# Design review: a minibinder for an Alicyclobacillus protein-tyrosine phosphatase

The starting design was a 71-residue, three-helix binder modelled against a protein-tyrosine phosphatase from Alicyclobacillus.

Target: MHILFVCTGNTCRSPMAAAFLRRRVEERGLPWRVDSAGLMAMDGAPMTEHAANALSRRQVRAEGHQAKRLTREMLRESDLVLTMSRSHRDALVQVFPELADKVYTLYAFAHDVPEREAQDVADPFGGGEAEYEACASQLADLVDLAFERLLRTTAQGPEEGPEVKGDGASSEGD

Starting design: QKIYSKEEMLKKLEEQKKKIEEEGEGLKFDDIMISVLDEFIKIYKKKDEITEKDLEELERKFDEKFEELKQ

All three helices touched the target's Met42, while binder Phe29 and Phe66 lay against target Leu39 and Met40. Binder Glu23 and Asp30 paired with target Arg69, and binder Lys19 with target Asp43. All structures and binding effects here were computed, and none was tested experimentally.

## 1. K12Y/L27K

Binder Lys12 grazed target Met42, and Leu27, in a loop, rested on target Phe96. For K12Y/L27K, the model expected binding to fall sharply. No reliable pose emerged. Placing a charge against a hydrophobic ring may have been costly.

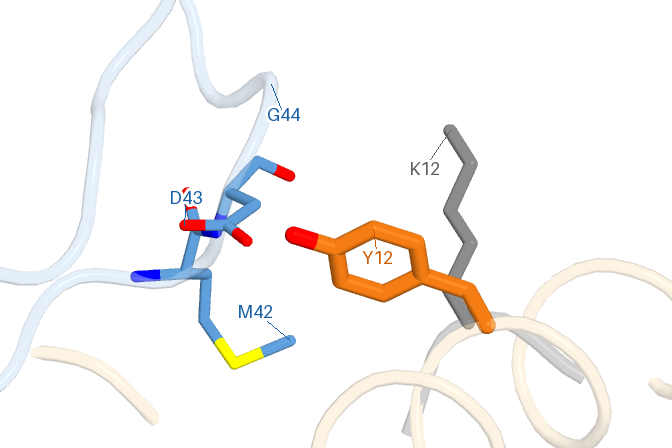
K12Y, overlaid on the earlier pose near target Met42, Asp43 and Gly44, with the old side chain gray, the new orange and target residues blue. Each close-up shows one of several predicted models, with close polar atoms joined by dashes; the text follows the consensus of the predictions, so the two can differ.

## 2. I20M/E23Y/I32V

Binder Ile20 and Glu23, in helix 1, met target Arg69, while Ile32, in helix 2, touched target Met40. For this mutant, predicted association was strongly disfavored relative to the running best. Its placement was uncertain, but tyrosine could not have kept the salt bridge.

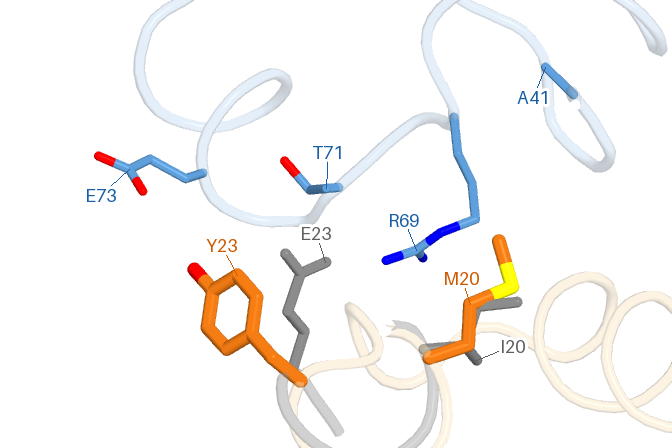
E23Y and I20M, overlaid on the earlier pose near target Ala41, Arg69, Thr71 and Glu73.

## 3. L13F/K28A/L37I

Binder Leu13 and Leu37 contacted target Met42 from helices 1 and 2, and Lys28 brushed target Gln94 and Val95. L13F/K28A/L37I was predicted to weaken binding greatly. No dependable pose resulted; reshaping both leucines may have spoiled the fit around the methionine.

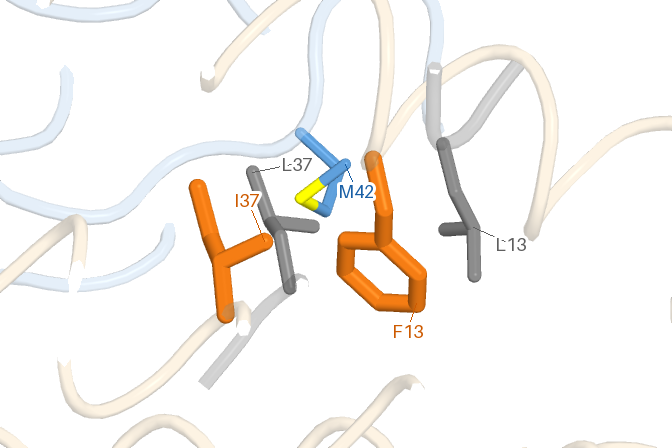
L13F and L37I beside target Met42.

## 4. I20T/E23Q

Binder Ile20 lay against target Arg69, and Glu23 formed a salt bridge with it. For I20T/E23Q, the model expected binding to fall. Thr20 hydrogen-bonded to that arginine, Gln23 only grazed target Thr71, and binder Met33 shifted from target Met42 to Arg69. A neutral hydrogen bond apparently did not make up for the lost charge pair and packing.

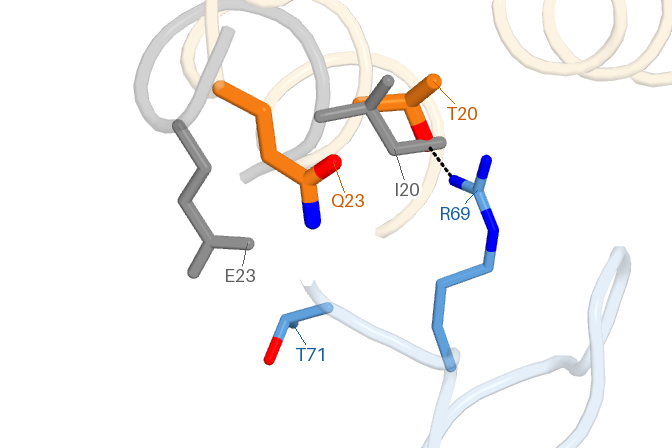
I20T and E23Q with target Arg69 and Thr71.

## 5. L13I/E23G/K28P

Binder Leu13 touched target Met42, Glu23 paired with target Arg69, and Lys28 skimmed target Gln94 and Val95. The model strongly disfavored this mutant's association relative to the running best, and could not place it reliably. Glycine and proline may have unsettled the helices, in addition to the loss of the salt bridge.

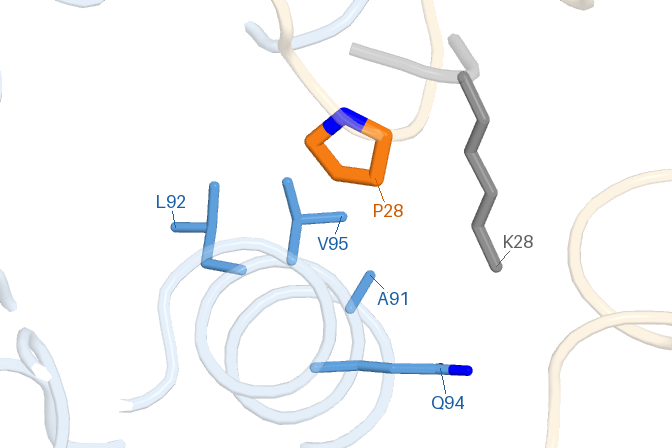
K28P near target Ala91, Leu92, Gln94 and Val95.

## 6. L13F/Q16A/E23Q

Binder Leu13 and Gln16 adjoined target Met42, Gln16 hydrogen-bonded to the backbone of target Ala41 and Asp43, and Glu23 paired with target Arg69. L13F/Q16A/E23Q weakened predicted binding severely, leaving no trustworthy pose. Removing both polar anchors from helix 1 was a plausible cause.

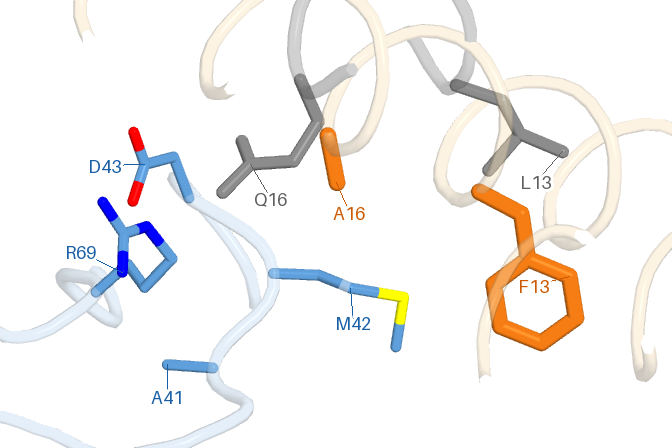
Q16A and L13F with target Ala41, Met42, Asp43 and Arg69.

## 7. I20L/I32P/E59H

Binder Ile20 touched target Arg69, Ile32 touched target Met40, and Glu59, in helix 3, hydrogen-bonded to target Thr11. For I20L/I32P/E59H, the model expected binding to drop. Leu20 kept its contact and His59 met target Phe125, but Pro32 hardly reached Met40, which binder Phe66 also left. Proline may have distorted helix 2.

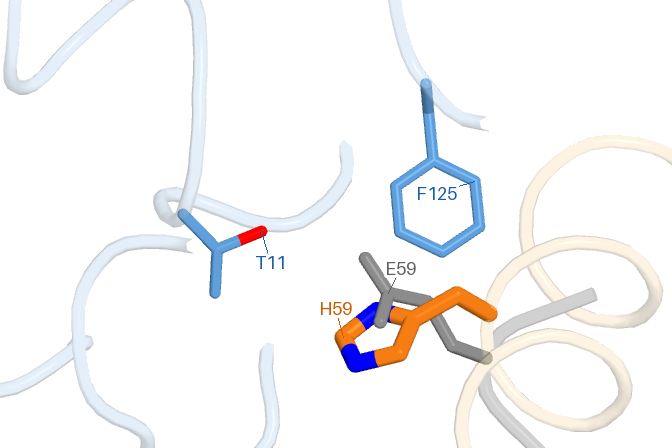
E59H with target Thr11 and Phe125.

## 8. M33F/E56D/K70Y

Binder Met33, in helix 2, covered target Met40, Ala41 and Met42. In helix 3, Glu56 had no steady partner and Lys70 touched target Ser87. For this mutant, predicted association was favored over the running best, and all three substitutions were carried forward.

Phe33 kept the methionine's contacts and added target Arg69, Asp56 reached target Phe125, and Tyr70 settled on target Ala91. Binder Asp63 also gained a hydrogen bond to target Thr8. Broader aromatic packing may have helped, though no substitution was tested alone.

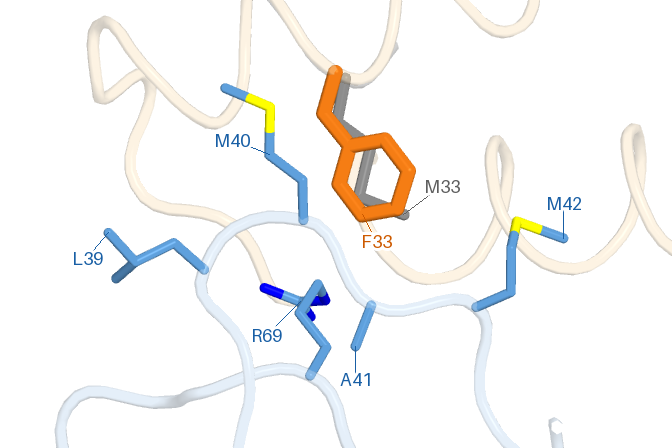
M33F with target Leu39, Met40, Ala41, Met42 and Arg69.

## 9. Q16I/E59H/R60D

Binder Gln16 hydrogen-bonded to target Asp43, Glu59 met target Thr11 and Phe125, and Arg60 brushed that phenylalanine. Q16I/E59H/R60D was predicted to weaken binding greatly. The pose was unresolved, but isoleucine, like alanine earlier, could not have supplied the glutamine's hydrogen bonds.

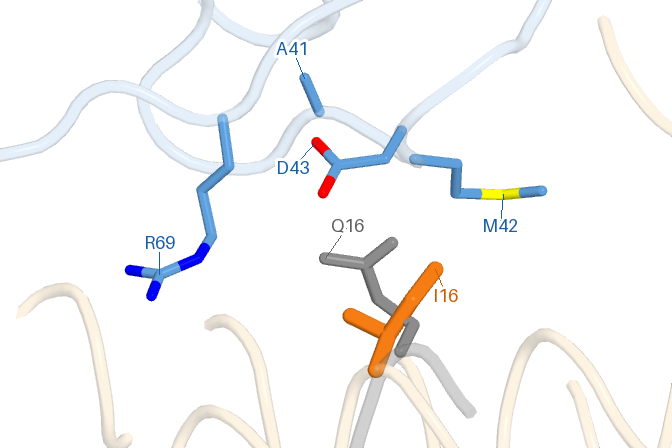
Q16I with target Ala41, Met42, Asp43 and Arg69.

## 10. E23A/L27F/D63V

Binder Glu23 paired with target Arg69, and Leu27 touched target Val95 and Phe96. Asp63 hydrogen-bonded to target Thr8, close to the like-charged target Asp123. For E23A/L27F/D63V, the model expected binding to hold, and the running best stayed.

Phe27 kept the hydrophobic contacts, while Ala23 and Val63 made little contact. Binder Glu25 formed a salt bridge with Arg69, perhaps compensating for Glu23. Relief of charge repulsion may have offset the lost Thr8 bond.

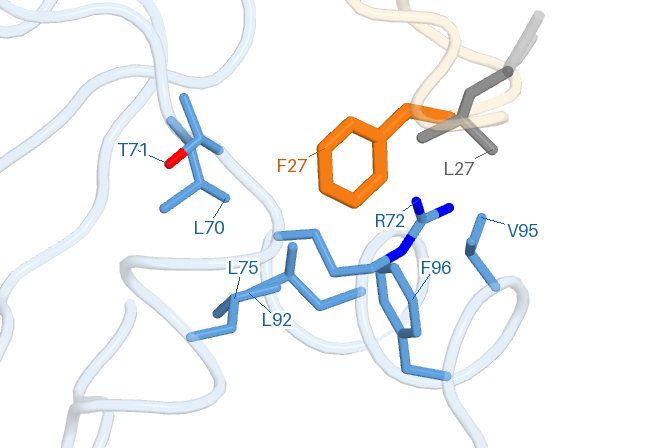
L27F near target Arg72, Leu75, Leu92, Val95 and Phe96.

## 11. L13A/E25M/D63L

Binder Leu13 touched target Met42, Glu25 paired with target Arg72, and Asp63 bonded to target Thr8. This mutant's computed association was heavily disfavored relative to the running best, with no credible pose. Since the valine mutant had tolerated losing Asp63, reduced Met42 packing or the missing salt bridge may have mattered more.

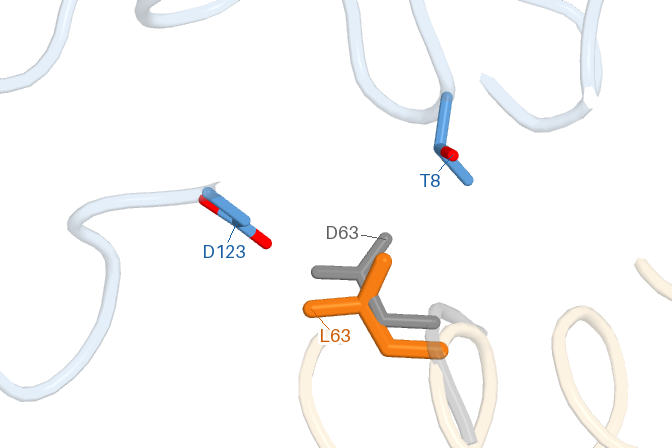
D63L, overlaid on the earlier pose near target Thr8 and Asp123.

## 12. L27K/F66W

Binder Leu27 lay on target Val95 and Phe96, while Phe66 sat among target Leu39, Met40, Ser87, His88 and Ala91. L27K/F66W weakened predicted binding. Trp66 retained those neighbors and hydrogen-bonded to Ser87, but Lys27 brought positive charge near target Arg69. Repulsion was a plausible cause, consistent with the earlier Lys27 mutant.

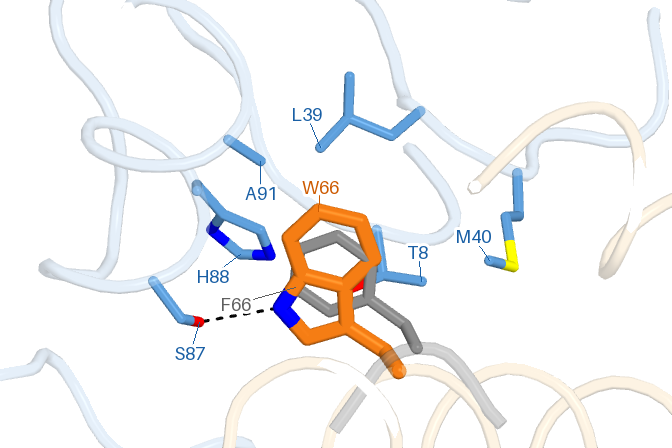
F66W with target Thr8, Leu39, Met40, Ser87, His88 and Ala91.

## 13. D30N/Y70L

Binder Asp30, in helix 2, paired with target Arg69, and Tyr70 rested on target Ala91. For D30N/Y70L, the model expected binding to fall steeply. Asn30 scarcely reached the arginine, Leu70 moved to target Ser87, and binder Phe62 left target Met42. Both the lost charge and the reduced packing may have contributed.

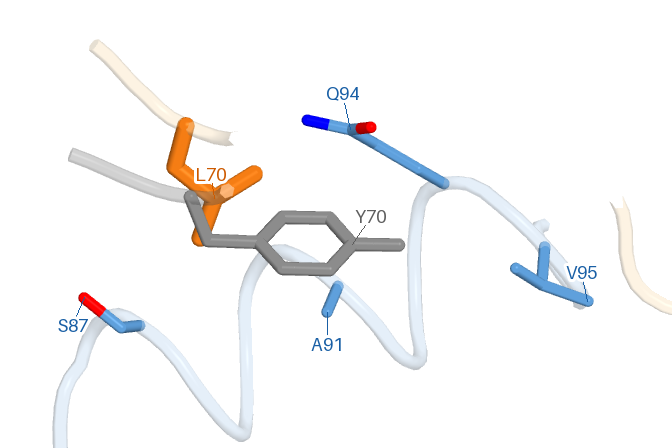
Y70L near target Ser87, Ala91, Gln94 and Val95.

## 14. L55Y/D63E

In helix 3, binder Leu55 had no steady target contact, and Asp63 bonded to target Thr8 near Asp123. For the binder carrying L55Y/D63E, predicted association was favored over the running best, and both substitutions were kept.

Glu63 preserved the Thr8 bond and gained a salt bridge with target Arg13, although it remained near Asp123. Tyr55 only brushed target Met42 and Ala45, and binder Glu59 lost its bond to target Thr11. Glutamate's longer reach was the likelier explanation, though it was not isolated.

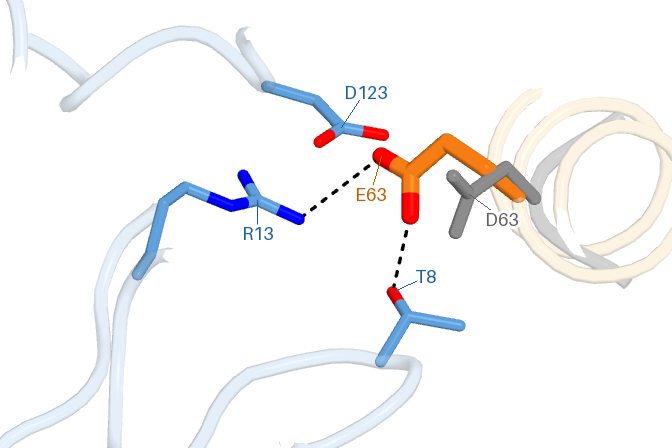
D63E with target Thr8, Arg13 and Asp123.

## 15. F29W/L37Y

In helix 2, binder Phe29 touched target Leu39, and Leu37 grazed target Met42. F29W/L37Y was predicted to weaken binding greatly. Trp29 spread onto target Met40, Ala91, Leu92 and Val95, while Tyr37 made only glancing contact. Binder Glu23 lost target Arg69, Phe33 left Met42, and Glu59 left target Phe125. The added bulk may have displaced these established contacts.

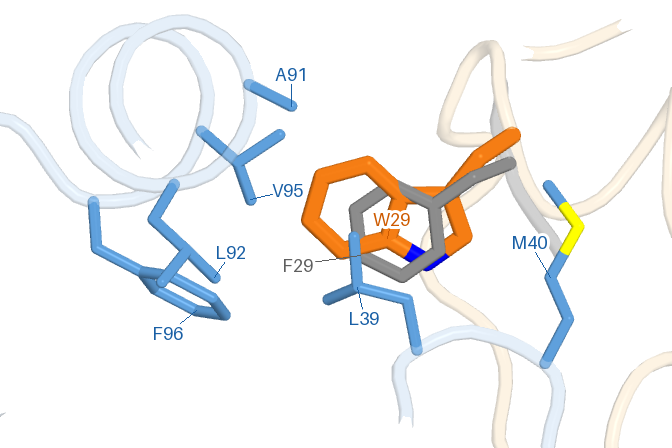
F29W with target Leu39, Met40, Ala91, Leu92, Val95 and Phe96.

## What the predictions favored

The best design was mutant 14, carrying M33F/L55Y/E56D/D63E/K70Y. Its predicted binding was far better than the starting design's, and its interface was modelled with confidence.

Final design: QKIYSKEEMLKKLEEQKKKIEEEGEGLKFDDIFISVLDEFIKIYKKKDEITEKDYDELERKFEEKFEELYQ

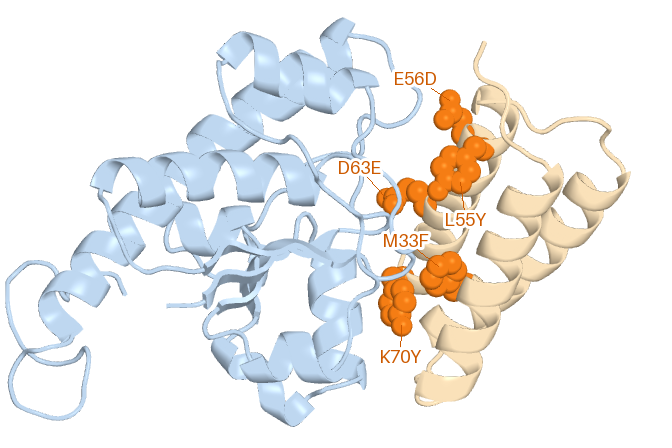
The final complex, with the target pale blue, the binder pale orange and the side chains changed from the start as orange spheres.

Every mutant combined substitutions, so preferences at single positions remained inferences. The predictions favored hydrophobic cover over target Leu39, Met40 and Met42, supplied by binder Leu13, Phe29, Ile32, Phe33, Phe62 and Phe66. They also favored leucine or phenylalanine at binder position 27, against target Val95 and Phe96, and Tyr70 against target Ala91.

Around that patch, the favored polar partners were binder Gln16 and Lys19 for target Asp43, and binder Glu63 for target Thr8 and Arg13. Target Arg69 appeared to want acidic neighbors, such as binder Glu23 and Asp30, though Glu25 could apparently stand in for Glu23.

The predictions argued against lysine at binder position 27, replacing Leu13 or Gln16, proline in helix 2, enlarging positions 29 and 37 together, and removing an acid near target Arg69 without another to take its place.